# Fitting a nanobody to an Actinomycetes tail terminator

The site on this tail terminator from Actinomycetes posed a mixed chemical problem. Its helices and loops placed hydrophobic side chains beside acidic ones and exposed peptide groups. A binder covering such a surface has to bury the nonpolar parts while compensating the polar parts for the water they lose.

Target sequence: MNDRDLTIAICGLLGELPGWSWSETGTYPADRVGVFYGPIPDAPDTAVGVRVYGGTDDVEVYGPTRSVQLLIRGARNQPDSADKLASLAFLMMQGRMRTGGINHIQRTSFGPLGADGNGREERSENYTIQLDNLEAVLGFAIGAFGIDPFGV

Starting nanobody: QVQLQESGGGLVQAGGSLRLSCAASGRTFSIYTVGWFRQAPGKEREFVAAVRPLLGSTYNADSVKGRFTISRDNAKNTVSLQMNSLKPEDTAVYYCAAGLSNGLDEDEFPYWGQGTQVTVSS

In silico complex, binder last:
Amino acid sequence: MNDRDLTIAICGLLGELPGWSWSETGTYPADRVGVFYGPIPDAPDTAVGVRVYGGTDDVEVYGPTRSVQLLIRGARNQPDSADKLASLAFLMMQGRMRTGGINHIQRTSFGPLGADGNGREERSENYTIQLDNLEAVLGFAIGAFGIDPFGV
Amino acid sequence: QVQLQESGGGLVQAGGSLRLSCAASGRTFSIYTVGWFRQAPGKEREFVAAVRPLLGSTYNADSVKGRFTISRDNAKNTVSLQMNSLKPEDTAVYYCAAGLSNGLDEDEFPYWGQGTQVTVSS
């Protein structure tokens, strides 16, 4: 799974939350939490941007990992809005296993970023995603021993 | 970039069953919402069923609810539509469609198969 497909998969996952929307066009009514690939636009007020920003490609021990940031913006002049949205995102993300090429998802850090000029609090939520690496494991076993990695 | 191929269509008597299959080539289905649409002669194409990626949430049109079951098998890179208790009004060309958006409207699906004919005789 490449970084683009991973970003899209996370957007789709978050878009399943009630009142949240994900579309490739990225245009949403003002009363929705808008999910966006990468940077968040000025509208709607409540928004979540999804970005892959790092990771490892060590396939011999743990398989590939990716670092994914959610940039979360809350409603105007509601200081707890971004925190509530982050809690909902956590319910969808945390502990997700063995689905769509994703082995495991775990939040690794988070923090407030302050309000913008419109009184909308922003918050970052950072997840580590372990990807499935069956092809690399199989390639290692074939190269080293010439066998199926699951051969009994 | 995704190429879709339907199979499993045919002629069946009313009350019978068919299983449609949609296979993808070029890319895996694992991040796609996959839907089935159908078009009867002289009618507009209509939504039948869809399955989302990751959580696997399913949606059925009211006209097929309780009779049709959509399922996905990411290991085989396929989506299936099990059609039970078939009626003559289910006669149509059935299309597999795939898209990356959460919307279920026809325009949310950029990738389409060629279609497979289902004919239900009385």
């Amino acid at each position: 799974m490449n970084d683009r497909d991973l970003t899209i998969a996370i957007c789709g996952l978050l878009g399943e939350l009630p009142g949240w929307s994900w579309s490739e066009t990225g245009t949403y009514p003002a009363d929705r939490v808008g999910v966006f690939y990468g940077p968040i636009p000025d509208a709607p007020d409540t928004a979540v941007g999804v970005r892959v920003y790092g990771g490892t490609d060590d396939v011999e021990v743990y398989g590939p990992t990716r670092s994914v940031q959610l940039l979360i913006r809350g409603a105007r002049n509601q200081p707890d809005s971004a925190d509530k949205l982050a809690s909902l995102a956590f319910l969808m993300m945390q502990g997700r296993m063995r689905t769509g090429g994703i082995n495991h998802i775990q939040r690794t850090s988070f923090g407030p970023l302050g309000a913008d000029g419109n009184g909308r609090e922003e918050r970052s939520e950072n997840y580590t995603i372990q990807l499935d690496n069956l092809e690399a494991v199989l390639g290692f076993a074939i190269g080293a021993f010439g066998i199926d990695p699951f051969g009994v | 970039q995704v190429q879709l191929q339907e199979s499993g269509g045919g002629l069946v008597q009313a009350g019978g069953s068919l299983r449609l299959s949609c296979a993808a080539s070029g890319r895996t289905f694992s991040i796609y919402t996959v839907g089935w649409f159908r078009q009867a002669p002289g009618k507009e194409r209509e939504f039948v069923a869809a399955v989302r990626p990751l959580l696997g949430s399913t949606y059925n049109a009211d006209s097929v609810k309780g009779r049709f079951t959509i399922s996905r098998d990411n290991a085989k890179n396929t989506v299936s539509l099990q059609m039970n208790s078939l009626k003559p009004e289910d006669t149509a060309v059935y299309y597999c469609a795939a898209g990356l958006s959460n919307g279920l409207d026809e325009d949310e699906f950029p990738y389409w198969g060629q279609g497979t004919q289902v004919t239900v005789s009385s």

All structures and binding effects described here, however plausible, were computed rather than measured. Numbering is sequential along each chain and follows no antibody scheme. Mutations always refer to the nanobody, whose binding loops are CDR1, CDR2 and CDR3.

## Design 1: I31V/L55I

Consider I31V/L55I: relative to the starting nanobody, predicted affinity was greatly lowered. In CDR1, I31 had rested against target D5, while L55 in CDR2 had touched target L13, E16 and R96. Both mutations were conservative, yet the variant could not be placed reliably on the target, so the cause remained unclear.

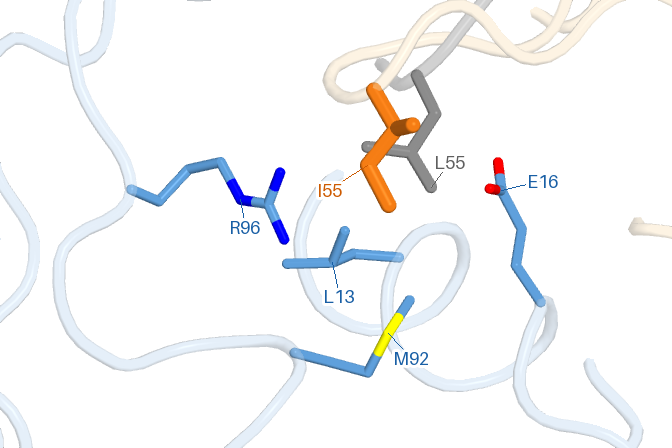
L55I near target L13, E16, M92 and R96, with the old side chain gray, the new one orange and target residues blue. Here and below, any dashes link polar atoms that lie close in one sampled model; the text follows the consensus of the predictions, so the two can differ.

## Design 2: L54W/E108Q

Note that L54W/E108Q weakened predicted affinity. L54 had packed against target A9 and L13 and made a backbone hydrogen bond to T99. In a shifted pose, W54 lay against target L13 and E16, bonding to E16 instead, and Q108 in CDR3 bonded to target T25. Binder L55 traded target L13 and R96 for M92 and a bond to E16, while I31 left target D5. The new contacts apparently did not repay those lost.

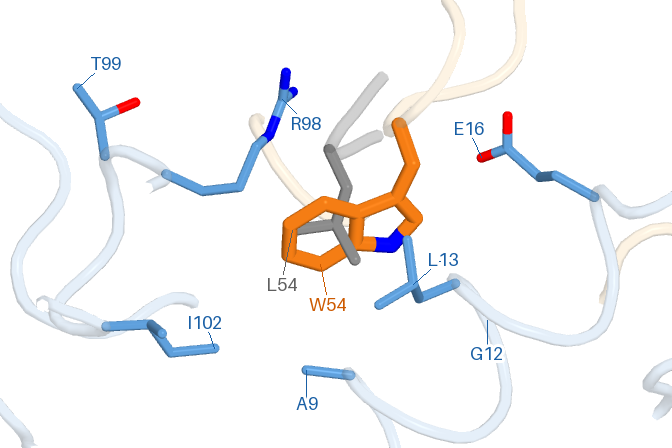
L54W among target A9, L13, E16 and T99.

## Design 3: L54W/N102S

When L54W/N102S was made, modelled binding stayed about level, and the starting nanobody was retained. W54 covered target A9, L13, E16 and T99, with the same rearrangement of binder I31 and L55 as before. In CDR3, S102 kept asparagine's backbone pairing with target W22 and added hydrogen bonds to the G15 and W22 backbones. The mutations may have been individually neutral or may have offset each other.

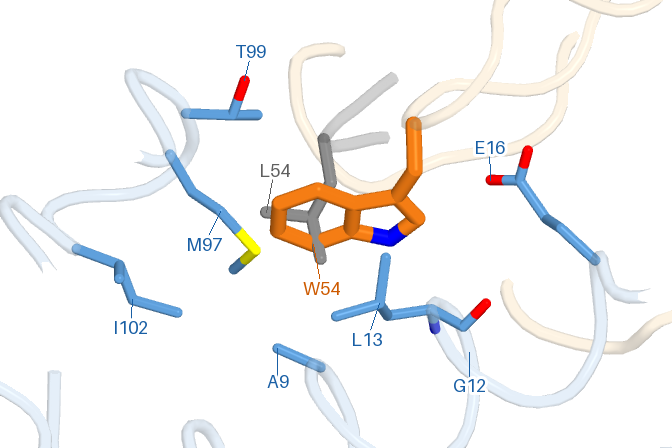
L54W beside target A9, L13, E16, M97 and T99.

## Design 4: P53N

The P53N variant was expected to bind far less tightly than the best design so far. P53 had only grazed target E16, and no dependable complex emerged with asparagine. Because proline restricts the backbone, its value may have lain in shaping CDR2 for its neighbours.

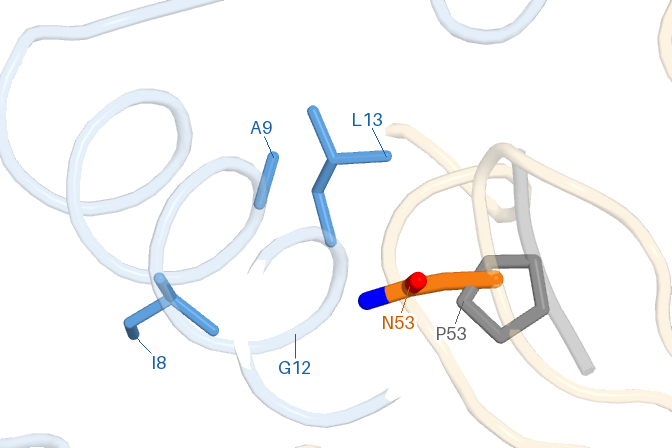
P53N near target I8, A9, G12 and L13.

## Design 5: R27L/S30K

In the R27L/S30K variant, predicted recognition of the target was much poorer. R27 had formed a salt bridge with target D5, despite the like charge of nearby R4, and S30 had sat against target G100. Losing the bridge or crowding in a lysine could have hurt, but the pose was too uncertain to tell.

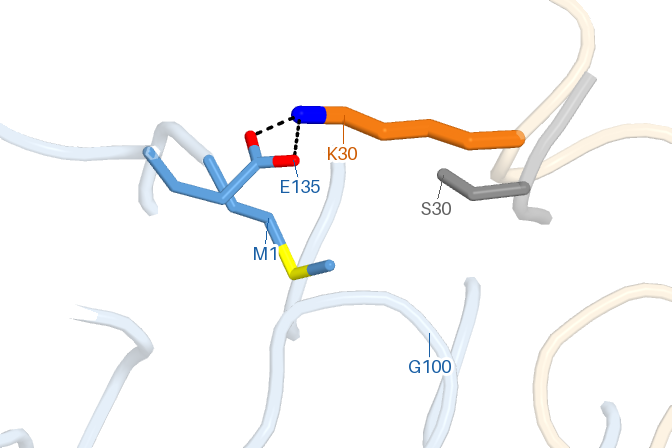
S30K near target M1, G100 and E135.

## Design 6: L54W/L100T

The modelled interaction made by L54W/L100T gained strength over the best design so far, and both mutations were carried forward. W54 spread across target A9, L13, E16, R96 and T99, and the backbones of binder W54 and L55 both bonded to E16.

In CDR3, L100 had packed against target I8 and E24. Threonine kept the I8 contact and a backbone bond to target W22, while adding hydrogen bonds to W22 and E24. Its methyl and hydroxyl groups plausibly suited this partly polar patch. Since L54W had brought no gain in earlier pairings, T100 probably mattered, alone or together with tryptophan.

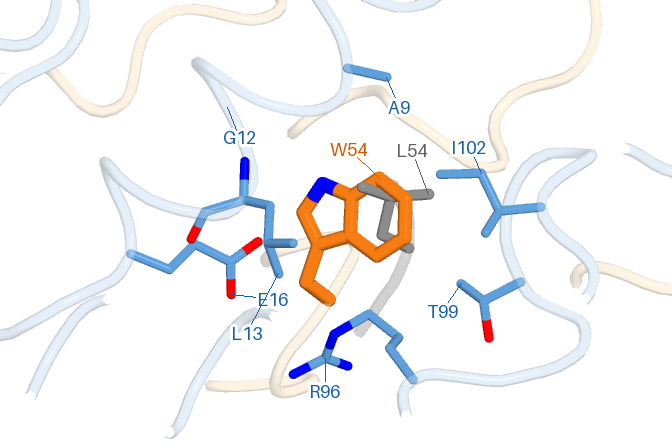
L54W among target A9, L13, E16, R96 and T99.

## Design 7: L55I/S101A

Consider L55I/S101A: relative to the best design so far, computed affinity was sharply lowered. I55 preserved leucine's contacts with target E16 and M92. A101 still touched target S23 but lacked serine's hydrogen bond to the E24 backbone. That missing bond offered the simplest explanation, although L55I had now appeared in two large losses and could not be cleared.

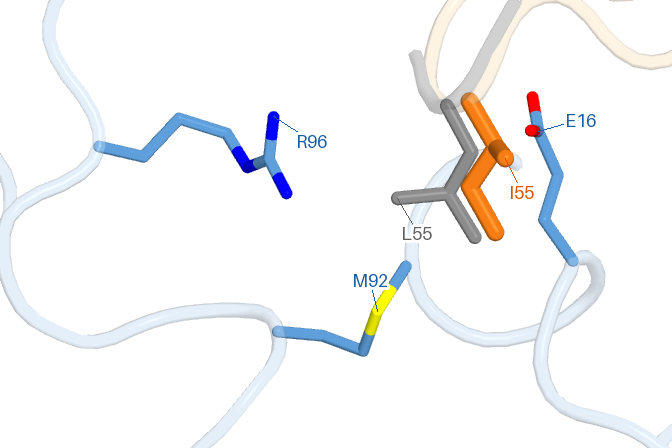
L55I beside target E16, M92 and R96.

## Design 8: W54L/T100A

W54L/T100A weakened predicted affinity for the target. Leucine reached only target A9 and T99, and the pose recovered several starting contacts while binder L55 lost its bond to target E16. Alanine kept the backbone bond to target W22 but gave up threonine's side-chain bonds and its packing on I8. Either mutation could have contributed.

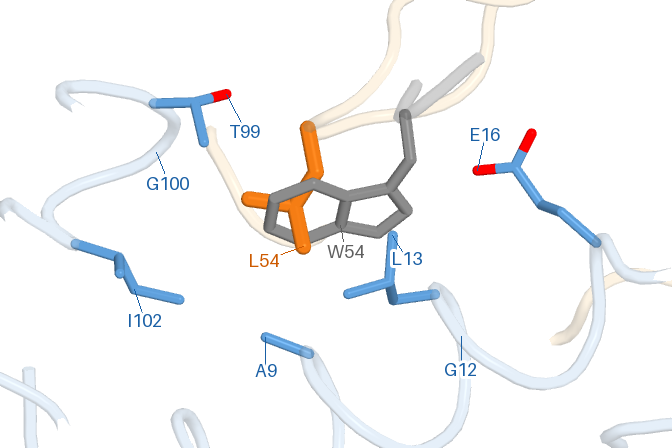
W54L among target A9, L13, E16 and T99.

## Design 9: P53V/N102D

With P53V/N102D, predicted binding went down steeply. The nanobody adopted a different pose, with V53 against target F145, whereas proline had touched E16. N102 had bonded to the backbones of target G15, W20 and W22, but aspartate retained only W22. A carboxylate cannot donate hydrogen bonds to carbonyls, which may have compounded the loss of proline's rigidity.

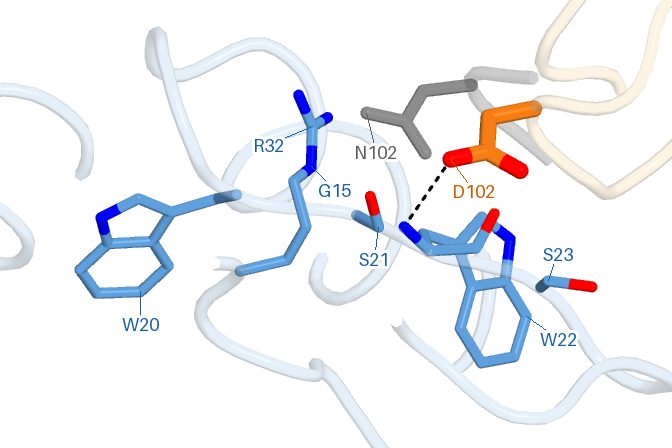
N102D near target G15, W20, S21 and W22.

## Design 10: N102S/G103I

The N102S/G103I variant was expected to bind more tightly than the best design so far, and both mutations were kept. S102 held the bonds to target G15 and W22, though not W20. Where glycine had scarcely reached target W22, I103 packed against S21 and P29. The pose also shifted, pairing binder R27 with target D5 and binder E108 with target T25, so the gain could not be traced to one contact.

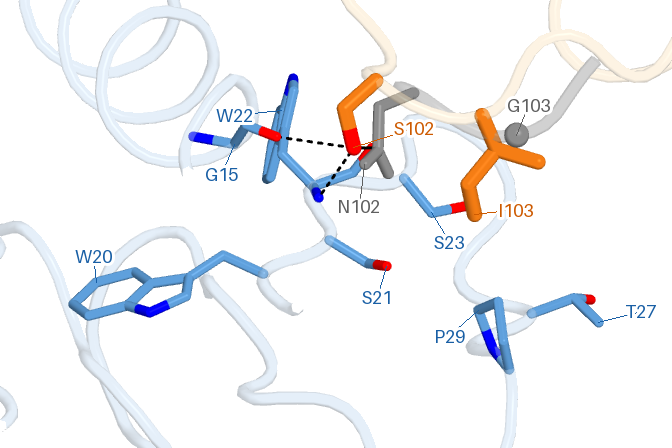
N102S/G103I beside target G15, S21, W22 and P29.

## Design 11: L55Y

In the L55Y variant, modelled recognition was poorer. Tyrosine retained the backbone bond to target E16, reached L13 and added a bond to the M92 backbone, but no longer packed on E16. Accommodating the ring in a shifted pose may have carried a cost, though the contacts alone did not explain the decline.

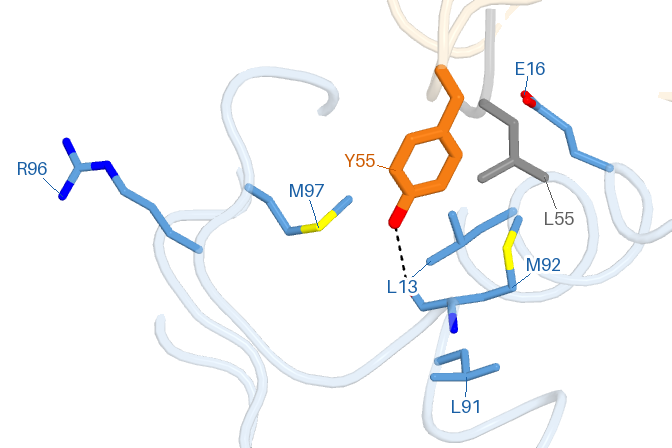
L55Y among target L13, E16, M92 and R96.

## Design 12: S30G/S102Q

The predicted interaction made by S30G/S102Q lost strength against the best design so far. Position 30 made little contact before or after. Q102 kept the backbone pairing with target W22 but lost serine's side-chain bond to it. Binder T100 also lost its backbone bond to W22, while R27 and W54 left target D5 and A9, respectively. Glutamine was perhaps too long here, although glycine could also have loosened CDR1.

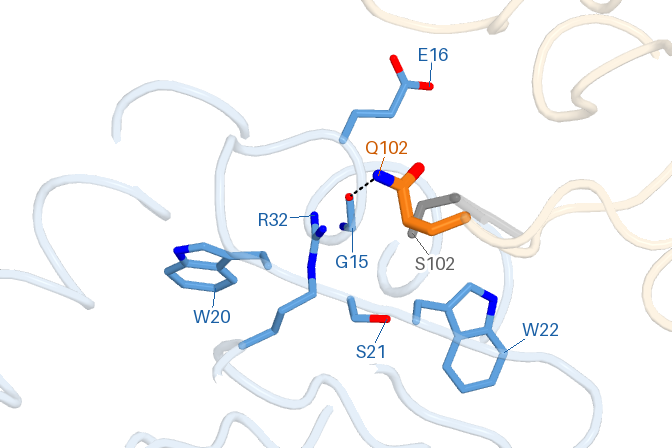
S102Q near target G15, S21 and W22.

## Design 13: I103S

Consider I103S: predicted affinity was raised over the best design so far, and the mutation was carried forward. Serine gave up isoleucine's packing on target S21 and P29 and merely brushed W22. As the pose adjusted, binder I31 met target G100. Isoleucine's packing was evidently dispensable. A small polar residue may have let CDR3 settle more comfortably, but no new contact of its own accounted for the gain.

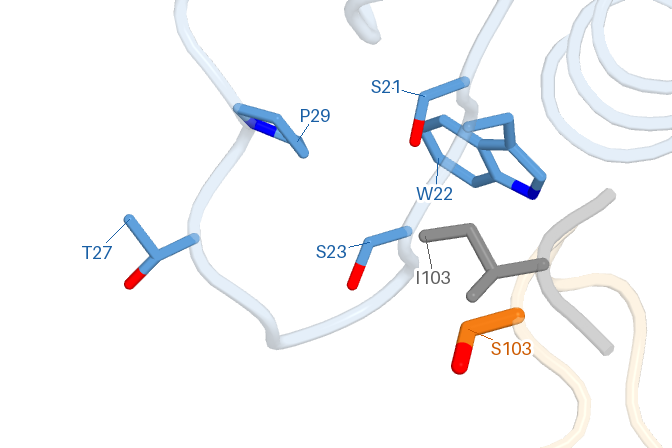
I103S near target S21, W22 and P29.

## Design 14: W54Y

Note that W54Y weakened computed affinity. Tyrosine kept target L13, E16 and T99, added G12 and bonded to the A9 backbone, but lost packing on A9 and R96. This single mutation suggested that tryptophan's broader ring system was worth more than an extra hydrogen bond.

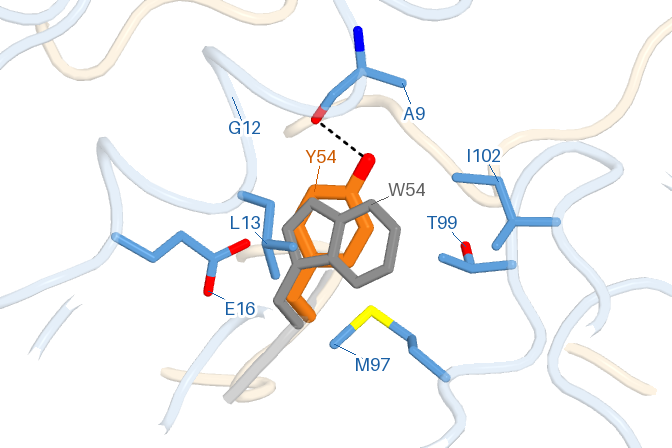
W54Y among target A9, G12, L13, E16 and T99.

## Design 15: L55T/E108Q

When L55T/E108Q was made, predicted binding stayed roughly put, and the pair was not adopted. T55 exchanged packing on target M92 for another hydrogen bond to E16. Q108 kept glutamate's bond to target S23 and added one to T25. The polar gains may have balanced the lost hydrophobic contact.

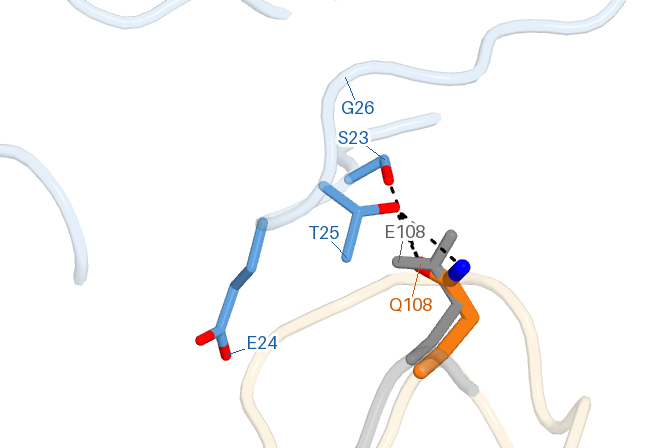
E108Q beside target S23, E24 and T25.

## Design 16: R27K/S101L

The R27K/S101L variant was expected to bind far less tightly than the best design so far. K27 formed a salt bridge with target D5, where arginine by then had no stable contact. L101 packed against target W22 and S23 but lost serine's bond to the E24 backbone. In the shifted pose, binder T100 also lost its bonds to target E24, and E108 its bond to target S23. As in design 7, removal of the S101 hydroxyl was a likely cause, though it was never tested alone.

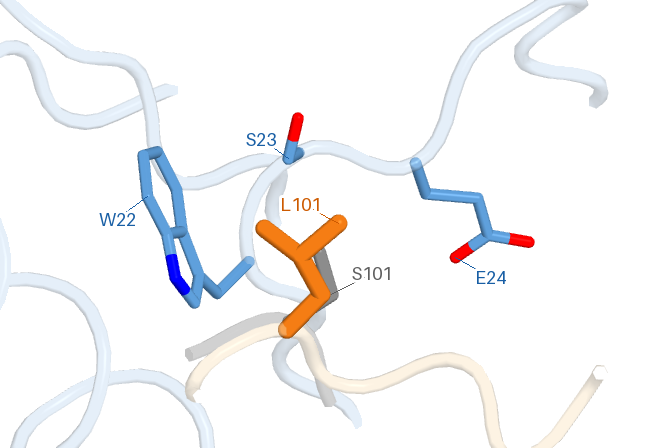
S101L beside target W22, S23 and E24.

## The final nanobody: L54W/L100T/N102S/G103S

Design 13 was the best overall. It had a confidently modelled interface and was predicted to bind far better than the starting nanobody.

Final sequence: QVQLQESGGGLVQAGGSLRLSCAASGRTFSIYTVGWFRQAPGKEREFVAAVRPWLGSTYNADSVKGRFTISRDNAKNTVSLQMNSLKPEDTAVYYCAAGTSSSLDEDEFPYWGQGTQVTVSS

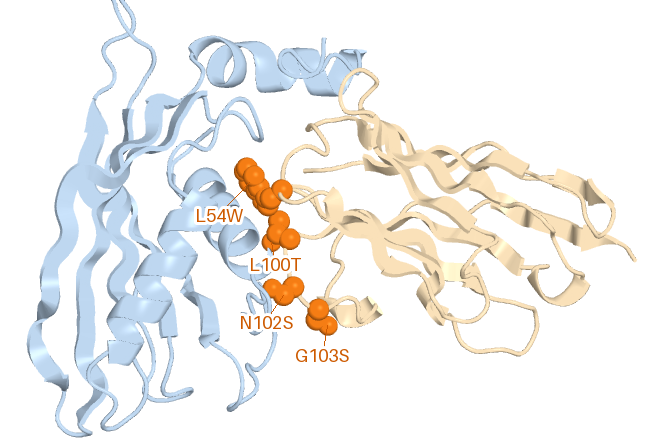
The whole final complex, with the target pale blue, the binder pale orange and side chains that differ from the start as orange spheres.

## What this target wanted from a binder

The predictions favored two chemically different contact regions. In CDR2, they favored a broad aromatic side chain, W54, spanning target A9, L13, E16, R96 and T99. Binder R52 and L55 also packed around target E16, which bonded to the backbone at binder positions 54 and 55. Leucine suited position 55, and threonine was tolerated alongside E108Q.

In CDR3, they favored small hydroxyl-bearing residues. T100 touched target I8 and bonded to W22 and E24, S101 bonded to the target E24 backbone, and S102 engaged the backbones of target G15 and W22. At position 103, serine was preferred to isoleucine. Binder I31 added packing on target A9 and G100, and E108 a bond to target S23.

The predictions argued against replacing binder P53 or placing tyrosine at 54 or 55. Less directly, because the evidence came from paired mutations, they disfavored isoleucine at 55, nonpolar residues at 101, and aspartate or glutamine at 102. Added bulk or an extra hydrogen bond did not by itself ensure better predicted binding.